Mutating an antibody Fv against a bacterial MacB-like periplasmic core domain-containing protein

Target sequence: MIGTAFISNLYRRIYPEKLSKETAQAEMSPVILCGRMSVPGEIDAQFNEAYNNERLPECLKIPGYIRNRRFEAVRGEPKYTTVHEMESVDVWKSEGWDNWRTMVTPVWNSLIRGQMVHAEGSPAVFRRIFPA

Starting Fv, heavy and light variable domains: VH: EVQLQQSGPELVKPGASVKVSCKASGYTFTDYDTYWVKQSHGKSLEWIGYIEPDNGDTSYNQKFKGKATLTVDKSSSTAFMHLNSLTSEDSAVYYCARSNPGDKNTLAYWGQGTSVTVSS VL: DIVLTQSPASLAVSLGQRATISCKASQSVSYDKFSFLNWYQQKPGQPPKLLIYAASTLASAIPARFSGSGSGTDFTLNIHPVQEEDAATYYCQQTFYLPSTFGGGTKLEIK

Here is the predicted structure of the unmutated complex.
Amino acid sequence: MIGTAFISNLYRRIYPEKLSKETAQAEMSPVILCGRMSVPGEIDAQFNEAYNNERLPECLKIPGYIRNRRFEAVRGEPKYTTVHEMESVDVWKSEGWDNWRTMVTPVWNSLIRGQMVHAEGSPAVFRRIFPA
Amino acid sequence: EVQLQQSGPELVKPGASVKVSCKASGYTFTDYDTYWVKQSHGKSLEWIGYIEPDNGDTSYNQKFKGKATLTVDKSSSTAFMHLNSLTSEDSAVYYCARSNPGDKNTLAYWGQGTSVTVSS
Amino acid sequence: DIVLTQSPASLAVSLGQRATISCKASQSVSYDKFSFLNWYQQKPGQPPKLLIYAASTLASAIPARFSGSGSGTDFTLNIHPVQEEDAATYYCQQTFYLPSTFGGGTKLEIK
């Protein structure tokens, strides 16, 4: 059986534009959720604008949610990765996360959501196992 | 050929419930949201909500929250709308619809409609 | 909720002439170059039929005598030349905000 090759990707942070000193020095949170996606090129600018300004700020209102960062692939695919940092796995199972996931906002709902494609295995939730 | 086949007319008494079905064919059911629209006699169209068949996620017009419940059966490619606690104001033709590819809420394909009549 | 006001409520147009139907939104339903305004035709006993989406894009299999224009809050459906089969009620729909909303309709008669 031909198995799946191991792939390494190289990503550049695109959001937030500047990190606070606190964030730059913080350990990765105990739990992360990674969303990996692409959009058609003709709505690329609108996707980034809506994600950064319409969607991601609302995540910060979720109890137990810590911070998020977005990345663009320098090498590899899909083009975009979002890392959501959480205090525990209970956050992504929470009512707050579900409300955010299904939240309807104008640009996201009308233009982006119908054309965005998640990579296989996205989203994925990880628990930090090292350092413990 | 894309087709949405709805269940037949319903005549029911106030306080009853009804479940309208919408059988999809001619496309991959889980690739498209199913929308529901109400048209009262001689009046305009009211958007009820939609359901994403792949994961069961729904969005409702607040006006219909608590009144309508949207579900799907993926194995039969069928969407359902359950209306509870019916009153005469719920008497209408109800449509299911499917979106254009990549263009949510633009209703390119429509079922034939299901007449629901609530009589006292 | 976004209110869509259609005018006129009804009109009668001679065969071969132009019918012009207006749809005005209570606030903009456009973003950047995109307008989220659709037009439907409905004949008695039938479901609505999509004519125009994204303000000006003709739906599949719709004759070129139908055209849409406008942006922001003001949109227009034109039918030229009007034919007998165009007798119907026409609805606009905005899809930018949820809940999506429809106009009150415009009934077109052929005189």
């Amino acid at each position: 059986m031909i198995g799946t090759a191991f792939i390494s990707n190289l990503y550049r942070r695109i959001y937030p534009e500047k990190l606070s000193k606190e964030t730059a020095q913080a350990e990765m949170s105990p739990v992360i959720l990674c969303g990996r996606m692409s959009v058609p090129g003709e709505i690329d600018a609108q996707f980034n604008e809506a994600y950064n300004n319409e969607r991601l700020p609302e995540c910060l209102k979720i109890p137990g949610y810590i911070r998020n960062r977005r990345f663009e692939a320098v090498r590899g695919e899909p083009k975009y990765t979002t890392v959501h940092e959480m205090e525990s796995v209970d956050v992504w199972k929470s009512e707050g996360w579900d409300n955010w996931r299904t939240m309807v906002t104008p640009v996201w709902n009308s233009l982006i959501r119908g054309q965005m494609v998640h990579a296989e295995g996205s989203p994925a939730v990880f628990r930090r196992i090292f350092p413990a | 050929e894309v087709q949405l086949q709805q269940s037949g007319p319903e005549l029911v008494k106030p306080g009853a419930s009804v479940k309208v079905s919408c059988k999809a064919s001619g496309y991959t059911f889980t690739d498209y949201d199913t929308y529901w629209v109400k048209q009262s006699h001689g009046k305009s169209l009211e958007w009820i909500g939609y359901i994403e068949p792949d994961n069961g996620d729904t969005s409702y017009n607040q006006k219909f929250k608590g009144k309508a419940t949207l579900t799907v059966d993926k194995s039969s490619s069928t969407a359902f709308m359950h209306l509870n606690s019916l009153t005469s104001e719920d008497s209408a033709v109800y449509y299911c619809a499917r979106s254009n590819p990549g263009d949510k809420n633009t209703l390119a394909y429509w079922g034939q409609g299901t007449s629901v009549t609530v009589s006292s | 909720d976004i209110v869509l006001t259609q005018s006129p409520a009804s009109l009668a147009v001679s065969l071969g002439q132009r019918a012009t139907i207006s749809c005005k939104a209570s606030q903009s339903v456009s973003y950047d170059k995109f307008s989220f305004l659709n037009w439907y035709q409905q004949k008695p006993g039938q479901p609505p039929k999509l004519l125009i989406y994204a303000a000006s894009t003709l739906a599949s299999a719709i004759p070129a005598r139908f055209s849409g224009s406008g942006s922001g809050t003001d949109f227009t459906l034109n039918i030229h030349p009007v034919q007998e089969e165009d007798a119907a009620t026409y609805y606009c729909q905005q899809t930018f905000y949820l809940p999506s909303t429809f106009g009150g309709g415009t009934k077109l008669e052929i005189k």

The site is mostly helical, taking in Q46, R101, T102, P106, V107, N109, S110, L111 and R113 to Q115, with E42, I43, V104, M116 and V117 in loops. Binder residues carry H: or L: for the heavy or light chain, and target residues have no prefix. Numbering is sequential along each chain and follows no antibody scheme. All structures and binding effects here are computed, and none is measured.

At the start, the heavy chain faces two arginines. H:E52 forms a salt bridge with R113, H:D57 forms one with R101, and H:K104 lies against R113 and G114. The light chain sets L:Y31, L:F34, L:F36, L:F96, L:Y97 and L:L98 on a largely nonpolar surface around I43, V104, P106, V107 and L111, while L:D32 hydrogen-bonds to Q46.

The first round is L:Y31→L. Put simply, it is predicted to make the binder stick far less tightly. In CDR-L1, the tyrosine rests on Q46 and V107 and hydrogen-bonds to E49. With leucine, the complex cannot be modelled reliably, so there are no new contacts to read. Leucine keeps the hydrophobicity but lacks the flat ring and the hydroxyl, and either loss could matter.

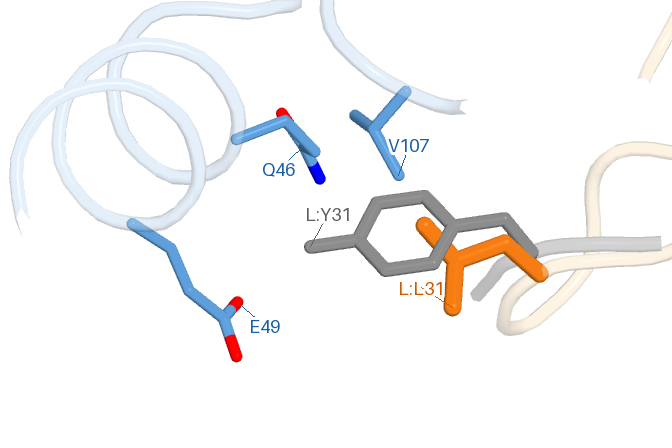
L:Y31→L laid onto the earlier design's pose near Q46, E49 and V107, with the old side chain gray, the new one orange and target residues blue. Each close-up shows one of several predicted models, with close polar atoms joined by dashes; the text follows the consensus of the predictions, so the two can differ.

Carrying L:Y31→L + L:D32→T + L:F96→I, the binder is predicted to be heavily impaired relative to the best design so far, still the starting Fv. Again no dependable placement emerges. Besides the tyrosine, this round replaces the aspartate that bonds to Q46 and the CDR-L3 ring that covers P106 and V107. L:Y31→L already does this much damage alone, so the other two mutations cannot be judged, beyond failing to rescue it.

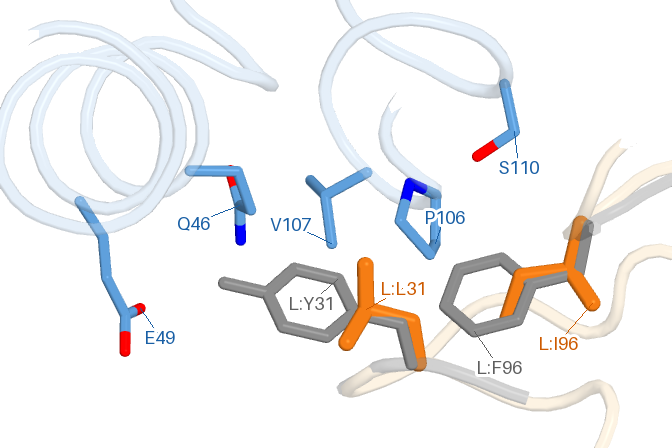
L:Y31→L and L:F96→I laid onto the earlier design's pose, with Q46, E49, P106, V107 and S110.

Next is H:E52→K, and predicted affinity is sharply down. The CDR-H2 glutamate pairs with R113, whereas the lysine variant finds no trustworthy binding arrangement. The swap both removes a salt bridge and brings a positive charge toward an arginine, and this round cannot separate the two effects.

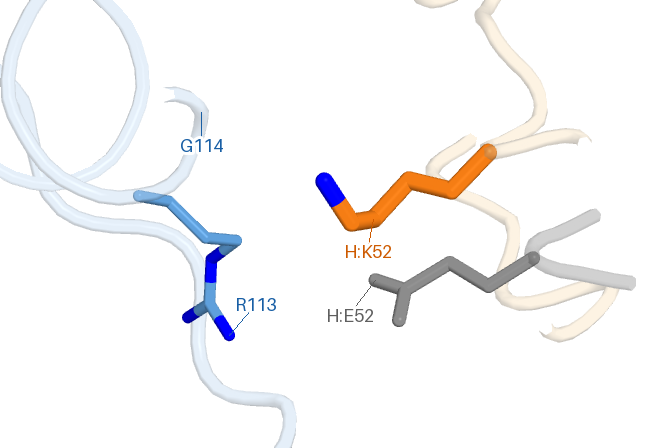
H:E52→K, with target residues R113 and G114.

Modelling suggests that H:E52→Q leaves recognition of the target about the same. Glutamine has roughly the shape of glutamate without the charge, and it only grazes R113. The salt bridge therefore looks dispensable, and the trouble with lysine more likely comes from repulsion. Neither mutation at this position is kept.

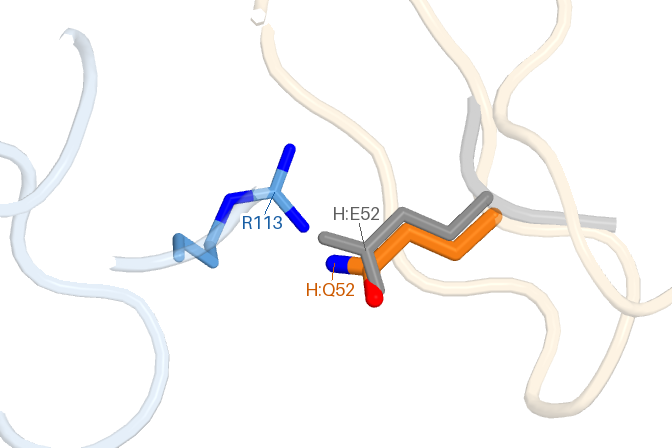
H:E52→Q, with target residue R113.

L:S35→K makes the binder stick more tightly in the prediction. Neither serine nor lysine holds a lasting contact with the target, so the contacts do not explain the gain. The position lies between L:F34 and L:F36 in CDR-L1, and an indirect effect on that loop is possible. This variant becomes the best design so far, and the lysine is carried forward.

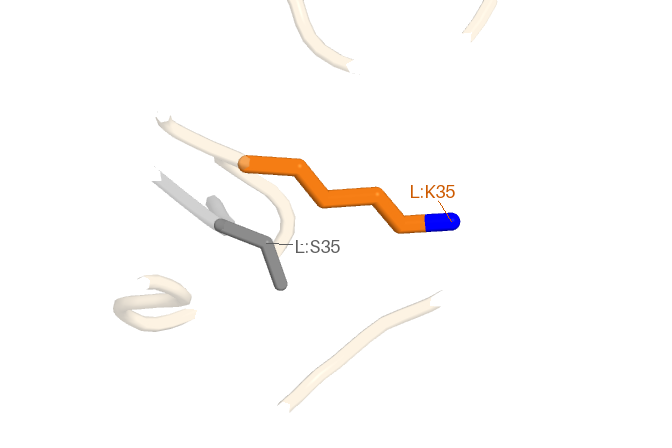
L:S35→K, with no target residue near enough to draw.

With L:F96→L, modelled binding is weaker than in the best design so far. Leucine still sits on P106 and V107, and its backbone adds a hydrogen bond to S110. Keeping the same partners is evidently not enough. A broad aromatic face probably covers the proline and valine better than a smaller, branched side chain does. The phenylalanine stays.

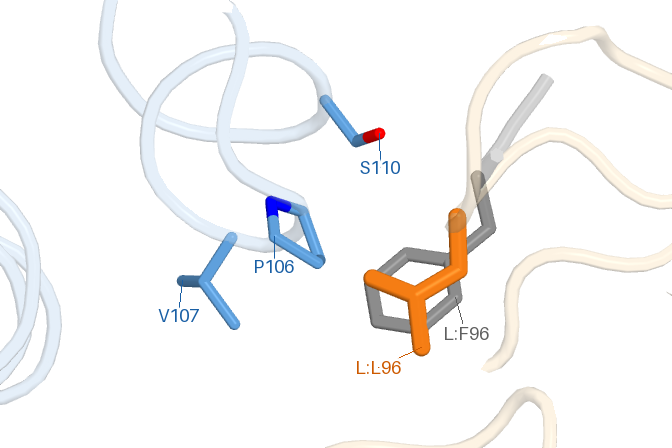
L:F96→L, with P106, V107 and S110.

For H:D33→S + L:Y31→H + L:F34→V, the affinity prediction is a steep fall, and the variant cannot be positioned with any certainty. In the best design so far, H:D33 of CDR-H1 forms a salt bridge with R113, L:Y31 touches Q46, V107 and E49, and L:F34 lies on I43, Q46 and L111. The mutations remove a charge and shrink two aromatic side chains at once, so the loss cannot be assigned to any one of them.

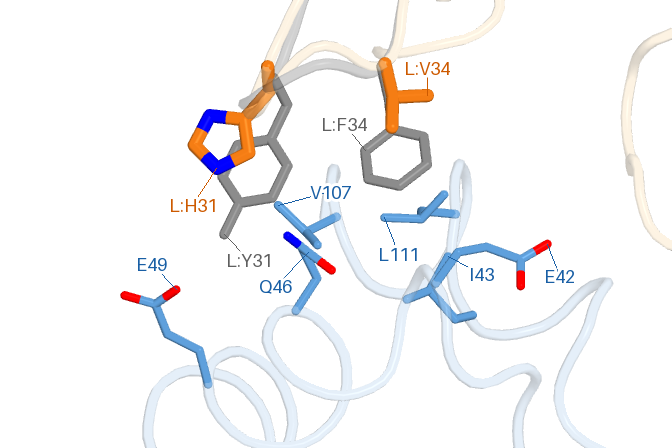
L:Y31→H and L:F34→V laid onto the earlier design's pose, with E42, I43, Q46, E49, V107 and L111.

The model suggests that L:Y97→N hinders recognition of the target. Both residues touch P106 from CDR-L3. Aromatic rings stack well against proline, while a small polar amide offers little nonpolar surface, which may be why the contact survives but seems to be worth less. The tyrosine is retained.

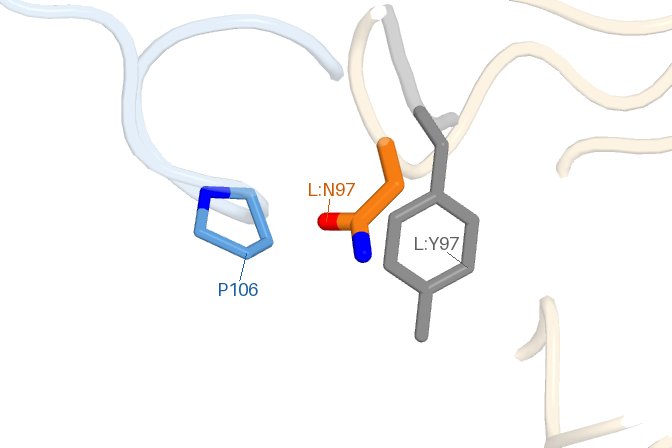
L:Y97→N, with target residue P106.

In short, L:L98→M is expected to leave the binder sticking much as before. Methionine takes over the leucine's contacts with V104 and N109. The two are similar in size and hydrophobicity, and this spot appears to accept either shape. With nothing gained, leucine remains.

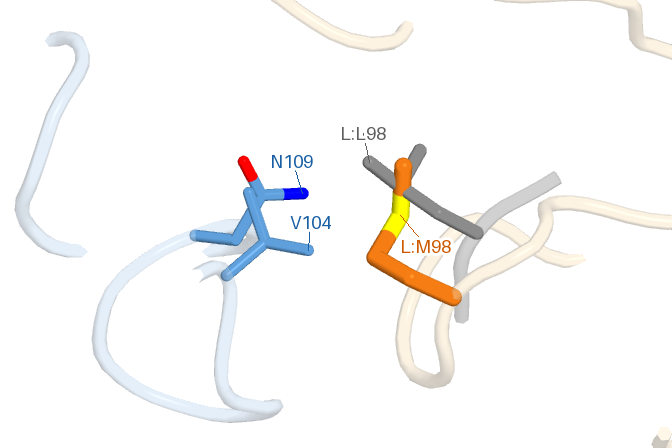
L:L98→M, with V104 and N109.

Carrying H:D33→Y, the binder is impaired in predicted binding. The salt bridge to R113 gives way to a ring that just brushes R113 and G114. Elsewhere, H:N105 gains a hydrogen bond to the S110 backbone, and H:K104 loses its contact with R113, along with the close approach of their like charges. Those shifts apparently do not make up for the missing carboxylate or the added bulk. The aspartate stays.

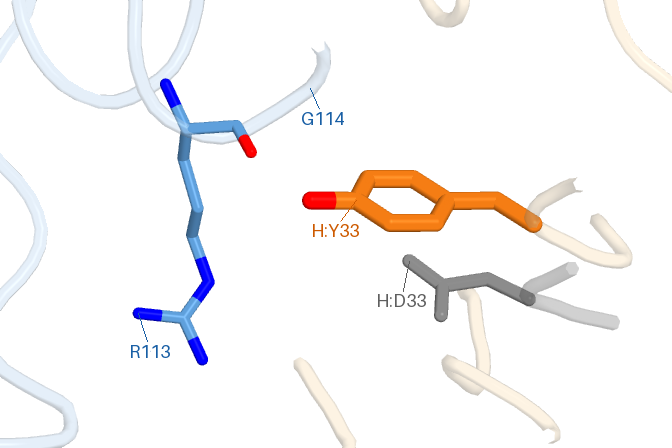
H:D33→Y, with R113 and G114.

The next round is H:K104→R + L:F34→L + L:L98→F, and computed affinity is far down. No reliable complex is obtained. Arginine keeps a positive charge beside R113 and enlarges it, leucine takes away the ring on I43, Q46 and L111, and phenylalanine adds bulk by V104 and N109. Each is a plausible cause, and none is tested alone.

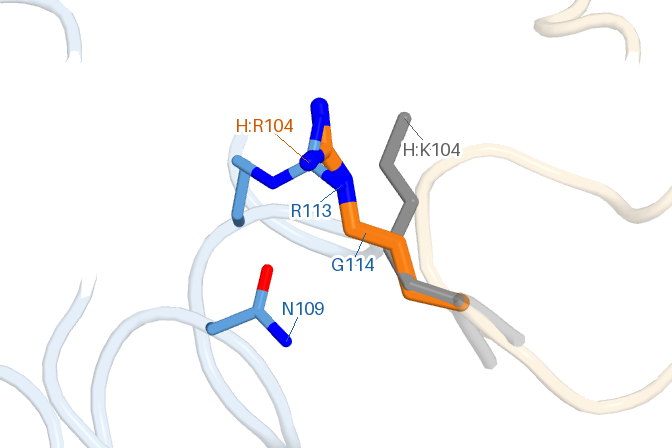
H:K104→R laid onto the earlier design's pose, with N109, R113 and G114.

Modelling indicates that H:D57→W + L:F34→L + L:L98→M greatly hinders recognition. Here too the binder has no well-defined position on the target. L:L98→M is neutral by itself, so suspicion falls on the other two: a large indole in place of the CDR-H2 salt bridge to R101, and the missing L:F34 ring. All three variants that replace L:F34 fare badly in the predictions, though always alongside other mutations.

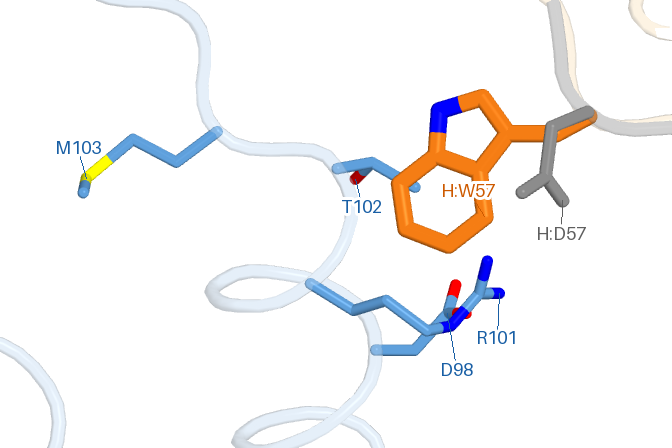
H:D57→W laid onto the earlier design's pose, with D98, R101, T102 and M103.

L:F36→L, put simply, is predicted to loosen the binder's grip a great deal. The CDR-L1 phenylalanine spans S110 and L111, whereas leucine reaches only S110. As a single mutation, this is good evidence that the position needs enough size to cover L111, and that being hydrophobic is not sufficient. The mutation is dropped.

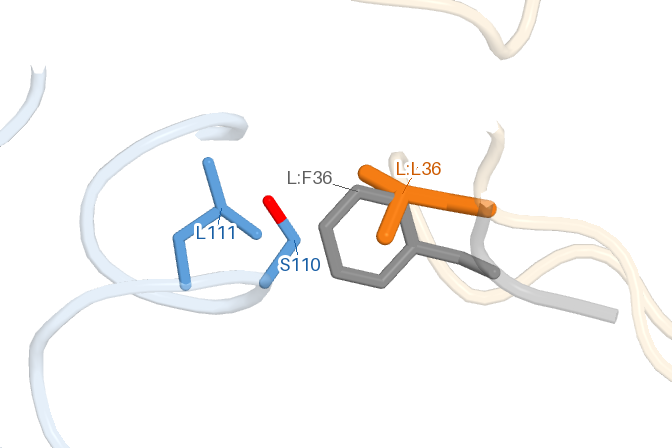
L:F36→L, with S110 and L111.

With H:L107→M + L:D32→E + L:L37→M, predicted binding is greatly improved over the best design so far. Glutamate, one carbon longer than aspartate, keeps the hydrogen bond to Q46. Positions H:107 in CDR-H3 and L:37 in CDR-L1 make no sustained target contact before or after.

The visible changes are elsewhere on the heavy chain. H:Y35 gains a hydrogen bond to R113, H:D57 lies against R101, and the H:T58 backbone bonds to R101. H:E52 gives up its salt bridge, consistent with the glutamine result, and H:K104 no longer presses its positive charge against R113. The mutations may reseat the loops for a better fit around both arginines, but no single one can take the credit. All three are carried forward.

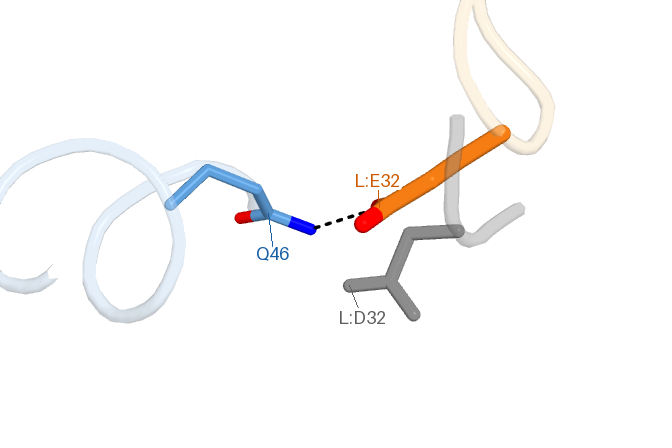
L:D32→E, with target residue Q46.

For H:D103→Q, the affinity forecast is strongly down. The CDR-H3 aspartate hardly meets G114, and glutamine makes no persistent contact, yet the effects spread. R113 loses its salt bridge with H:D33 and its hydrogen bonds with H:Y35 and H:Y50, while H:K104 moves back against it. L:Y31 and L:F34 pick up contacts with Q46, which do not appear to compensate. The aspartate may hold CDR-H3 in a shape that leaves R113 with its preferred partners, so it stays.

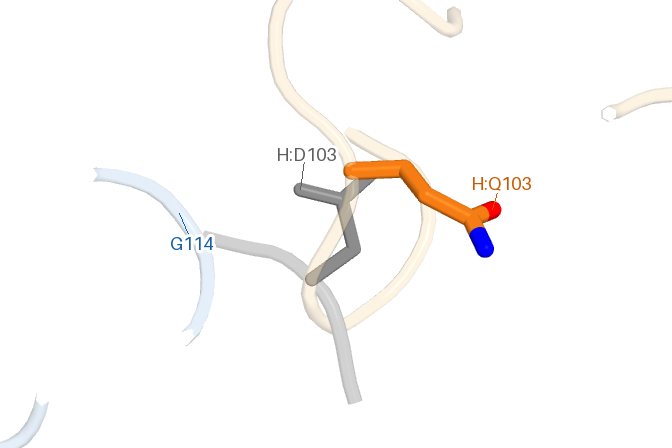
H:D103→Q, with target residue G114.

The best design overall carries L:S35→K + H:L107→M + L:D32→E + L:L37→M. It is predicted to bind far better than the starting Fv, and its interface is modelled with confidence.

Final sequence: VH: EVQLQQSGPELVKPGASVKVSCKASGYTFTDYDTYWVKQSHGKSLEWIGYIEPDNGDTSYNQKFKGKATLTVDKSSSTAFMHLNSLTSEDSAVYYCARSNPGDKNTMAYWGQGTSVTVSS VL: DIVLTQSPASLAVSLGQRATISCKASQSVSYEKFKFMNWYQQKPGQPPKLLIYAASTLASAIPARFSGSGSGTDFTLNIHPVQEEDAATYYCQQTFYLPSTFGGGTKLEIK

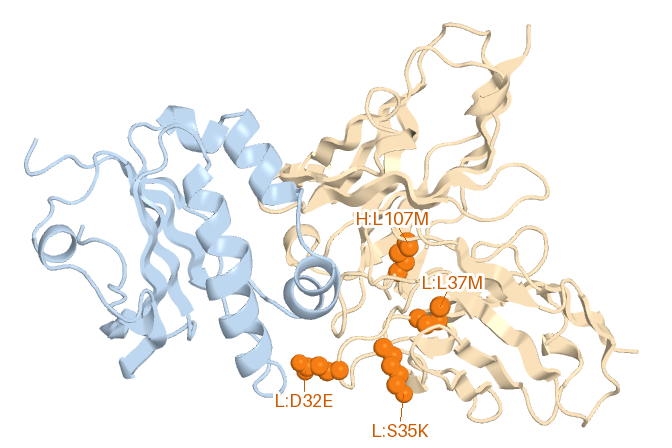
The whole final complex, with the target pale blue, the binder pale orange and the side chains that differ from the start as orange spheres.

For this target, the predictions favor an acidic and polar surround for R113: a carboxylate at H:D33, with hydrogen bonds from H:Y35, H:Y50 and H:N105. H:N105 also bonds to the backbone of N109 and S110, H:K104 to that of G114 and M116, and H:D57 and H:T58 hold R101. Position H:52 accepts glutamate or glutamine.

On the light chain, the predictions favor aromatic rings over the nonpolar patch: L:Y31 on V107 and L111, L:F36 on S110 and L111, L:F96 and L:Y97 on P106, and, on less direct evidence, L:F34 on I43 and L111. Leucine or methionine suits L:98, and an acidic residue at L:32 supplies the hydrogen bond to Q46.

The changes to avoid, by these predictions, are trading those rings for smaller side chains, putting lysine at H:52, and replacing the aspartate at H:33 or H:103. Loop positions with little or no target contact also deserve attention, since both predicted gains involve them and so does one large loss.